# Side-chain swaps in a minibinder against a SnoaL-like protein

Our target is a SnoaL-like protein, and its partner is a minibinder of 70 residues.

Target sequence: MSTARTVTLEELTRALRDAWDADTCAPEDRPAWSPQNPARGQCITTVLVVHDFLGGELVRGEVHVGGQQVDYHWWNRLADGTEIDLTREQFGADELVTGRQMVERPTGPHRVEREYERLSTRVLDRLDAADDPKTR

Starting binder: MSFDIEDLSPEDLRQIVNFVIKGNPKISAKFLARRFGLTPDQAEELLRKRLGGEPKYRRRIEEIVRYLRQ

The predicted pose of the binder on its target:
């Protein structure tokens, strides 16, 4: 069996978690971002990176606090039907995620394009570092 | 040693095609060059072979190759 160059979900997840920072989250979430909750505000940029590598569909739900919708939440559904929500941990106990709708990925420039490009580039940097023979 | 396109596994090809179809052209170019070591000529050959028959990807392929040749 040849050595696979395909990036697995496990490798991608580790690279994403290591890459999350204030400048990879949605702009409106940047003030709330902290190292203690590195997933905060990362759902949109993260789902785009996962979609690039693993395909599937984008899923969207609602975030409710005290019975009021305050935001949307995005995650991925892989081709085999498995749903992957790497950023669900961002939410505290008072933030309830409900509903689900399959949504199309925007074509062309979007609100988080720069943050997505930063996250993607850092993920590639992390994957390259993990594969470097000098570090093995 | 240069990478040979014919050494790509079916899994590699699926991820490459998926990334190229889903990602933006700049990030797709980085992915091809950094993960698979493709030269611009190799990437152009691969993408035209796999996606060149679909007109909706023609501009995207051209943009990716342009980024690779920068």
């Amino acid at each position: 069996m040849s050595t696979a160059r395909t990036v697995t979900l496990e490798e991608l997840t580790r690279a994403l978690r290591d890459a999350w920072d204030a400048d990879t989250c949605a702009p409106e979430d940047r003030p709330a971002w902290s190292p203690q909750n590195p997933a905060r505000g990362q759902c949109i940029t993260t789902v785009l990176v996962v979609h690039d590598f693993l395909g599937g569909e984008l899923v969207r739900g609602e975030v409710h606090v005290g019975g009021q919708q305050v935001d949307y939440h995005w995650w991925n559904r892989l081709a085999d039907g498995t749903e992957i929500d790497l950023t669900r941990e961002q939410f505290g106990a008072d933030e309830l995620v409900t509903g689900r709708q399959m949504v199309e990925r925007p074509t062309g420039p979007h609100r988080v394009e720069r943050e997505y490009e930063r996250l993607s580039t850092r993920v590639l940097d992390r994957l390259d570092a993990a594969d470097d023979p000098k570090t093995r | 040693m240069s990478f040979d396109i014919e050494d790509l596994s079916p899994e590699d090809l699926r991820q490459i095609v998926n990334f190229v179809i889903k990602g933006n052209p700049k990030i797709s170019a980085k992915f091809l060059a950094r993960r698979f070591g493709l030269t611009p000529d190799q990437a152009e050959e691969l993408l035209r072979k796999r996606l060149g028959g679909e007109p909706k990807y023609r501009r995207r392929i051209e943009e990716i190759v342009r980024y690779l040749r920068q």

The site brings together the target's N-terminal loop around Arg5 to Val7, a helical patch from His51 to Phe53, and an acid-rich helix from Glu113 to Asp131. The binder faces it mainly with its first two helices and their connecting loop.

Every structure and every effect on binding here is calculated, with nothing measured. Each mutant carries swaps in the binder and is compared with the baseline, the best design up to that point.

## F19M/N24D/K26Y/R34K

In the binder's first helix, Phe19 rests against target Asp52 and Phe53. Loop residue Asn24 hydrogen-bonds to target Glu117, which Lys26 only grazes. In the second helix, Arg34 lies on target Leu124 and forms salt bridges with Asp125 and Asp128.

With all four swapped, predicted binding is reduced. Met19 loses a backbone hydrogen bond to Asp52, Lys34 leaves Leu124, and Tyr26 hardly reaches the target. Asp24 puts negative charge near target Glu113 and Glu117. Repulsion is plausible, but we cannot single out one swap.

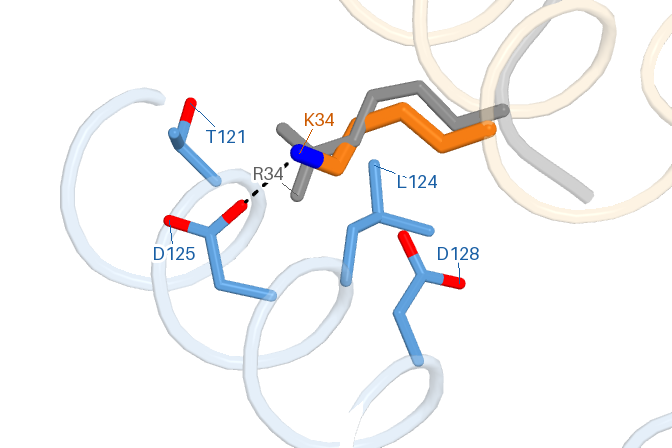
R34K beside target Leu124, Asp125 and Asp128, with the old side chain gray, the new one orange and target residues blue. Here and below, any dashes link polar atoms that lie close in one sampled model; the discussion ignores those that don't recur across predictions.

## E11V/N18S

Both positions are in the first helix. Glu11 brushes target Thr6, while Asn18 hydrogen-bonds to the backbone of target His51 and Asp52.

Predicted binding is sharply reduced. Val11 settles against Thr6, but Ser18 loses those hydrogen bonds, probably because it is too short. Either swap could be responsible.

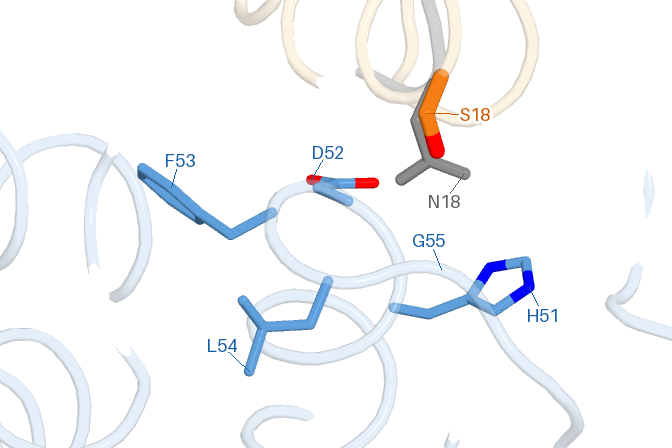
N18S near target His51, Asp52 and Gly55.

## R14W

Arg14, also in the first helix, has no lasting contact with the target.

Tryptophan here leaves predicted binding greatly reduced, and the mutant cannot be placed reliably on the target. The contacts offer no explanation.

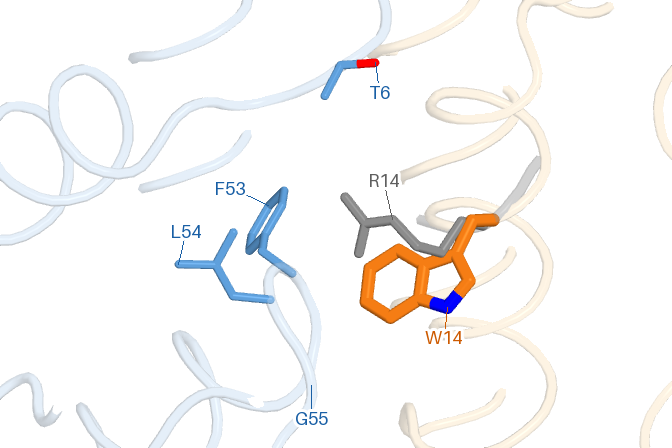
R14W with target Thr6, Phe53, Leu54 and Gly55.

## F3Y/E11M/Q15E/N24D

Phe3, in the binder's opening loop, makes no consistent contact. Glu11 skims target Thr6, and Asn24 bonds to target Glu117. Gln15 nestles among target Thr6, Val7 and Phe53, hydrogen-bonding to the backbone of the latter two.

Again predicted binding is heavily reduced, with no dependable arrangement of the complex. Glutamate lacks glutamine's side-chain hydrogen-bond donor, which makes Q15E a suspect, though only one of four.

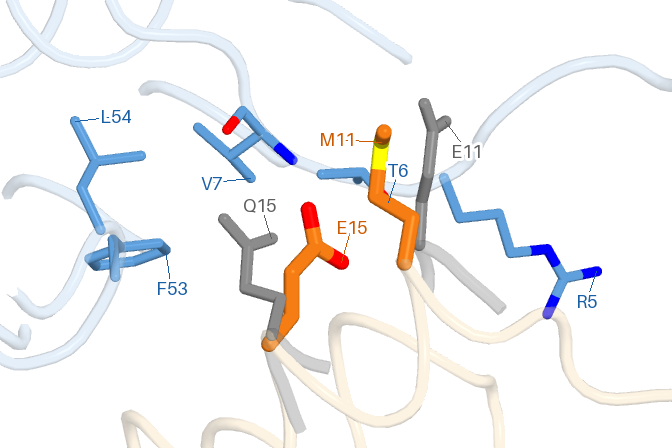
Q15E and E11M overlaid on the baseline's pose, near target Thr6, Val7 and Phe53.

## D12E/F19L/K30R/R35T

On the first helix, Asp12 hydrogen-bonds to target Thr6, and Phe19 covers target Asp52 and Phe53. On the second, Lys30 bonds to target Thr121, while Arg35 touches target Leu124 and pairs with Asp128 and Asp131.

The result is strongly reduced predicted binding. The mutant's position is too uncertain for us to read new contacts or divide the blame.

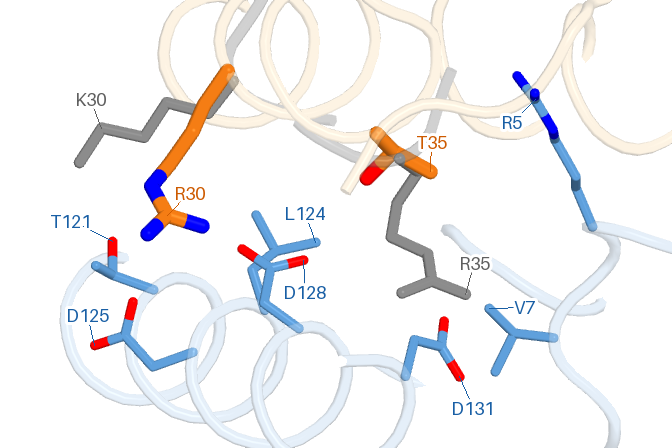
R35T and K30R overlaid on the baseline's pose, near target Thr121, Leu124, Asp128 and Asp131.

## N24S

Now we change only Asn24, the loop residue that hydrogen-bonds to target Glu117.

Predicted binding is improved, and this mutant becomes the baseline. Ser24 gives up the bond and just skims target Tyr116 and Glu117. The contacts do not explain the gain, but they suggest that this hydrogen bond is dispensable.

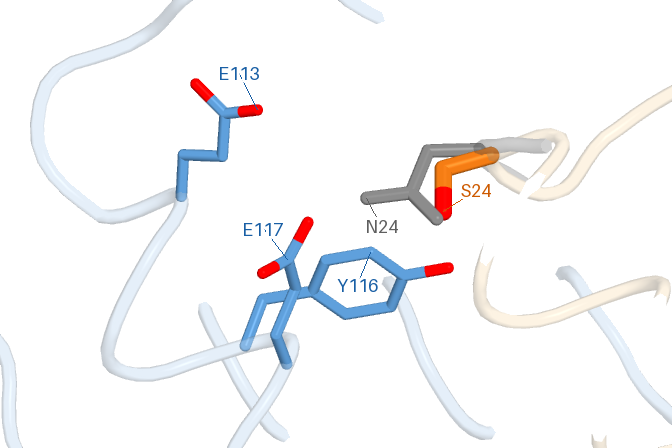
N24S beside target Glu113, Tyr116 and Glu117.

## G23A

Next door in the loop, Gly23 makes only glancing contact with target Asp52, Arg105 and Tyr116.

Adding a methyl group leaves predicted binding essentially unchanged, so the baseline stays. Ala23 leans on Asp52 and bonds to it through its backbone, while binder Ile27 loses touch with Tyr116. These effects may cancel.

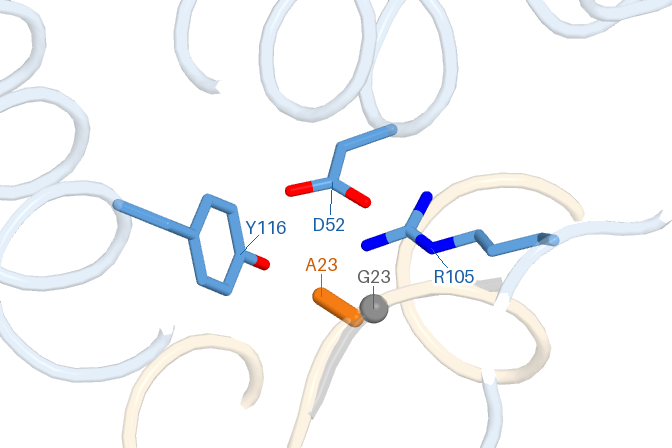
G23A with target Asp52, Arg105 and Tyr116.

## S24Y

Ser24 sits in light contact with target Tyr116 and Glu117.

With tyrosine in its place, predicted binding is much reduced. Yet the ring meets target His110, Glu113 and Tyr116, and hydrogen-bonds to His110 and the Gly108 backbone. Meanwhile, binder Arg35 loses a bond to the backbone of target Leu127. Perhaps accommodating so long a side chain shifts the binder, at a cost the new contacts cannot repay.

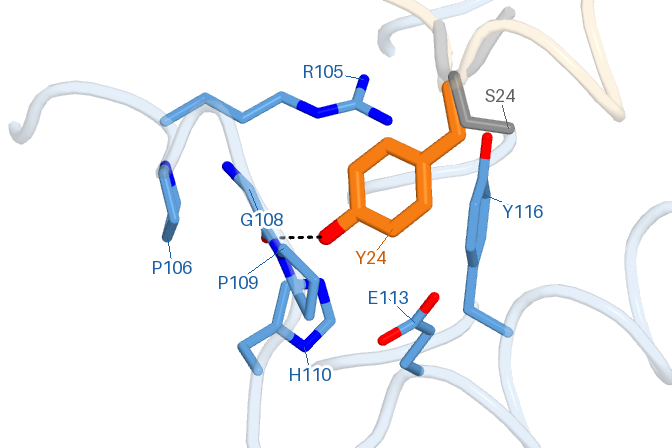
S24Y near target Gly108, His110, Glu113 and Tyr116.

## E11R

This swap reverses the charge of Glu11, which lies just within reach of target Thr6.

Predicted binding is reduced by a wide margin, although Arg11 makes fuller contact with Thr6. All three mutants lacking Glu11 fare badly, so its negative charge may matter, perhaps by stabilizing the start of the binder's helix. The contacts alone do not tell us.

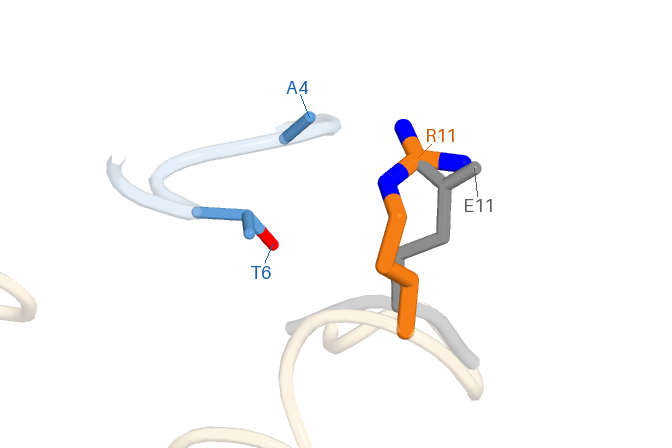
E11R beside target Ala4 and Thr6.

## F19Y

Here we add a hydroxyl to Phe19, the ring lying against target Asp52 and Phe53.

That small addition brings a large reduction in predicted binding. Tyr19 keeps the same neighbors, so lost contacts are not the cause. A snug, nonpolar fit may leave no room or partner for the hydroxyl. Methionine and leucine here also belong to losing mutants, albeit alongside other swaps.

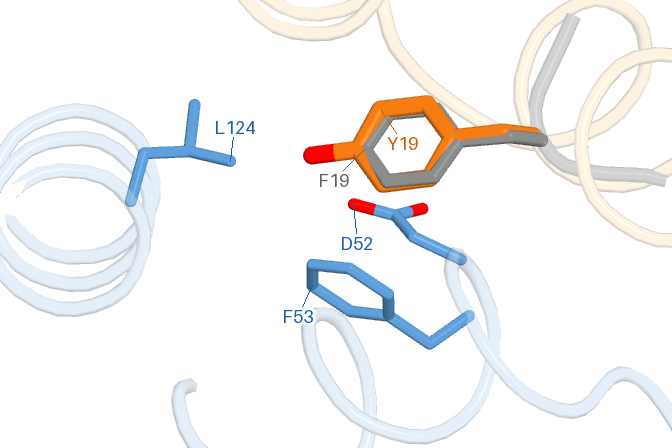
F19Y with target Asp52, Phe53 and Leu124.

## D12E/I27L

Asp12 touches target Arg5 and hydrogen-bonds to Thr6. Ile27, in the second helix, lies across target Tyr116, Glu117 and Ser120.

Together these swaps give improved predicted binding, and both enter the baseline. Glu12 lies along Arg5 and Thr6 without the old hydrogen bonds, while Leu27 keeps isoleucine's partners. Both new residues generally suit helices better, which may help, but neither swap is tested alone.

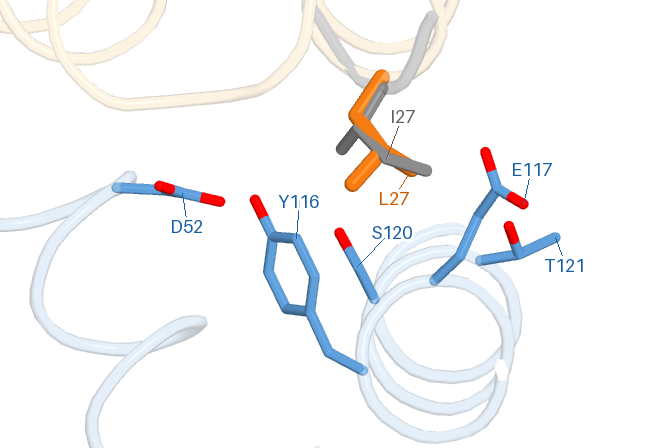
I27L against target Tyr116, Glu117 and Ser120.

## K22N/R35H

Lys22, at the end of the first helix, touches target His51 and bonds through its backbone to target Arg105. Arg35 rests on target Leu124 and Leu127 and forms salt bridges with Asp128 and Asp131.

We find predicted binding about unchanged, and the baseline stands. Asn22 preserves lysine's contacts. His35 turns to target Val7 and the Arg5 backbone, which may offset the lost salt bridges.

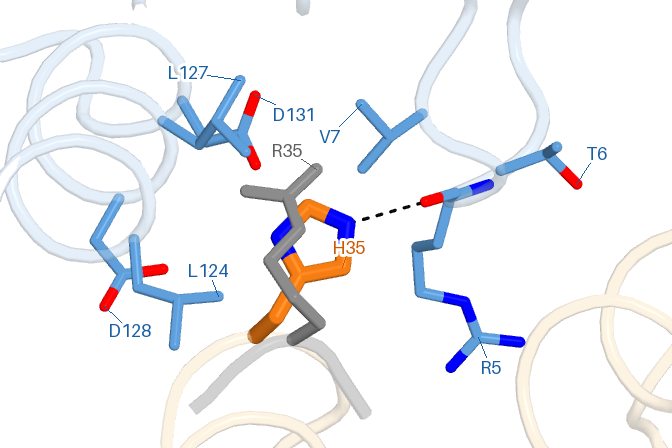
R35H among target Arg5, Val7, Asp128 and Asp131.

## R35H

Taken alone, this swap removes the arginine that reaches target Leu124, Leu127, Asp128 and Asp131.

Once more, predicted binding is effectively unchanged. His35 again touches target Val7 and bonds to the Arg5 backbone, while binder Lys30 trades target Thr121 for a salt bridge with Asp125. The interface seems able to compensate.

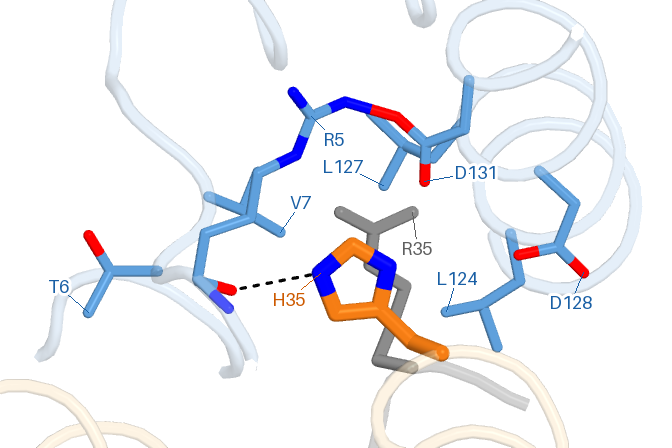
R35H alone, with target Arg5, Val7, Leu124 and Asp128.

## R35L

Leucine now replaces the same arginine, so nothing at this position can pair with target Asp128 or Asp131.

Predicted binding remains much the same, and Arg35 stays. Leu35 lies against target Leu124, Leu127 and Asp128. Together with the histidine result, this suggests that these salt bridges are replaceable.

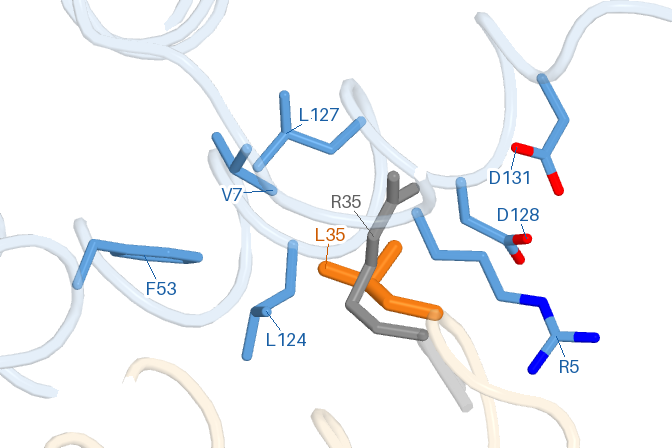
R35L beside target Leu124, Leu127 and Asp128.

## K22N

We return to Lys22, with its contact to target His51 and backbone bond to Arg105.

Asparagine alone leaves predicted binding practically unchanged, and the baseline is kept. Asn22 retains both interactions and adds a hydrogen bond to the His51 backbone. Lysine's charge appears unnecessary here.

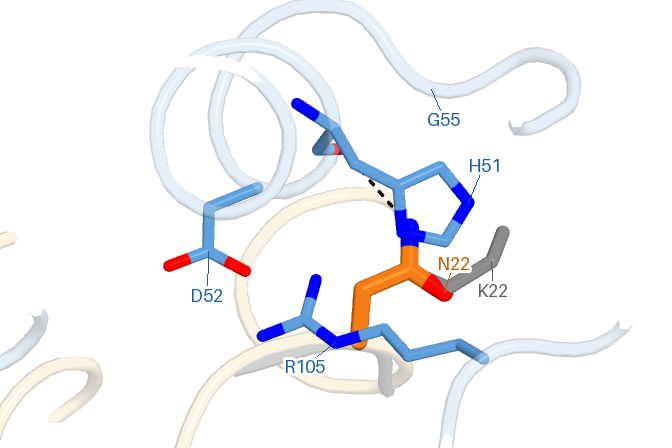
K22N with target His51, Asp52 and Arg105.

## S9A/F31V

Ser9, just before the first helix, stays clear of the target. Phe31, in the second helix, meets target Phe53.

For this pair, predicted binding is severely reduced. Ala9 remains out of contact, and Val31 touches target Phe53 and Leu124. However, binder Asn18 loses its bond to target His51, and binder Leu27 leaves target Tyr116 and Glu117. The smaller side chain at 31 may unsettle the interface, though losing a possible helix cap at Ser9 could also matter.

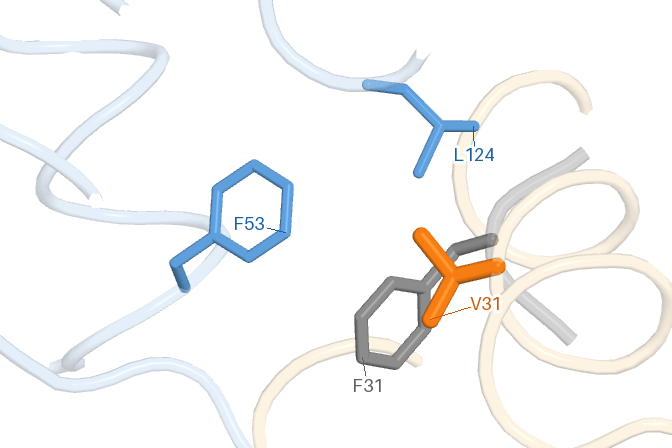
F31V beside target Phe53 and Leu124.

## L27H

Leu27 spans target Tyr116, Glu117 and Ser120.

Histidine makes for greatly reduced predicted binding. His27 hydrogen-bonds to Ser120 but abandons the other two. Since isoleucine and leucine both cover the whole patch, a branched, nonpolar side chain probably fits better than a polar ring.

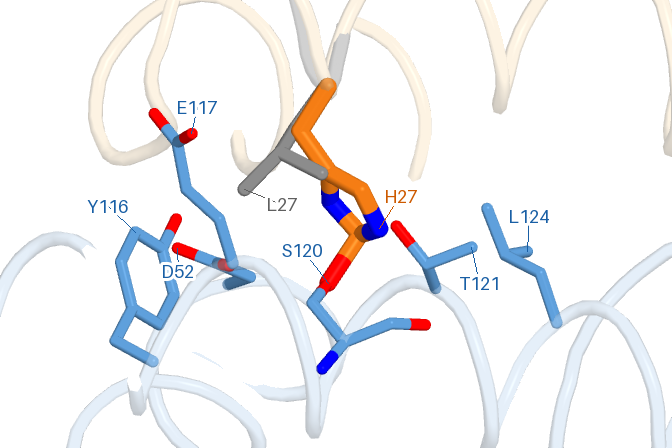
L27H near target Tyr116, Glu117 and Ser120.

## F3I/K22N/G23A/S24I

In the baseline, Phe3 touches target Arg5, and Lys22 engages target His51 and Arg105. Gly23 skirts target Asp52, Arg105 and Tyr116, and Ser24 grazes Tyr116.

Predicted binding is improved, and all four swaps are kept. Ile3 and Asn22 preserve the old contacts, Ala23 touches and bonds to Asp52, and Ile24 rests on target Glu117. Binder Lys26 also gains a salt bridge to Glu117. K22N and G23A were each neutral alone, so the gain may come from the isoleucines or from the combination.

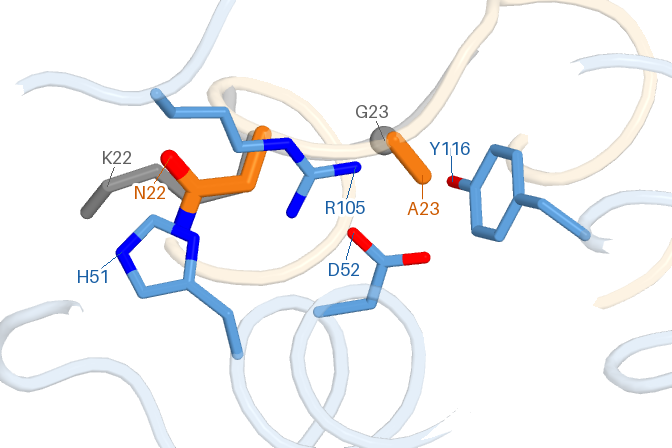
K22N and G23A with target His51, Asp52, Arg105 and Tyr116.

## The design carrying F3I/D12E/K22N/G23A/N24I/I27L

That last mutant is the best overall. Its predicted binding is greatly improved over the start, and its interface is modelled with confidence.

Final binder: MSIDIEDLSPEELRQIVNFVINAIPKLSAKFLARRFGLTPDQAEELLRKRLGGEPKYRRRIEEIVRYLRQ

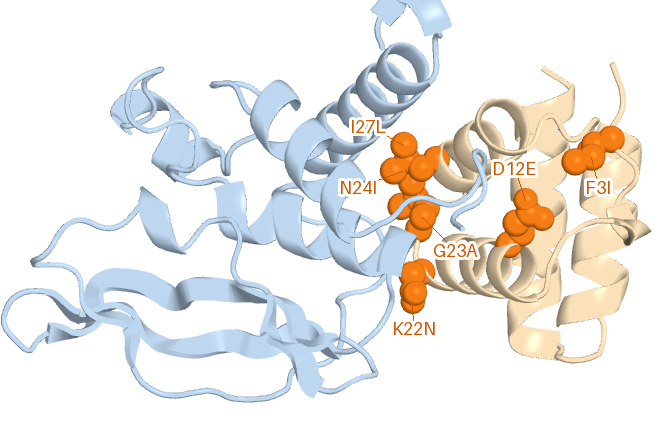
The final complex, with the target pale blue, the binder pale orange and side chains that differ from the start as orange spheres.

So what does this target want? The predictions favor a nonpolar center: binder Phe19 and Phe31 against target Phe53, and Leu27 across target Tyr116, Glu117 and Ser120. Beside it, the amides of binder Gln15 and Asn18 bond to the target's backbone. The evidence is clearest at 19 and 27, since 15, 18 and 31 change only in combinations.

At the edges, the best design sets Glu12 against target Arg5, and Lys26 and Arg34 against the acidic helix. Binder Glu11 and Arg14 are worth keeping despite their sparse contacts. There is more freedom at 22, 23 and 35, and serine or isoleucine can serve at 24.

The predictions argue against tyrosine at 19 or 24, histidine at 27, arginine at 11 and tryptophan at 14, and more tentatively against aspartate at 24, next to the target's glutamates.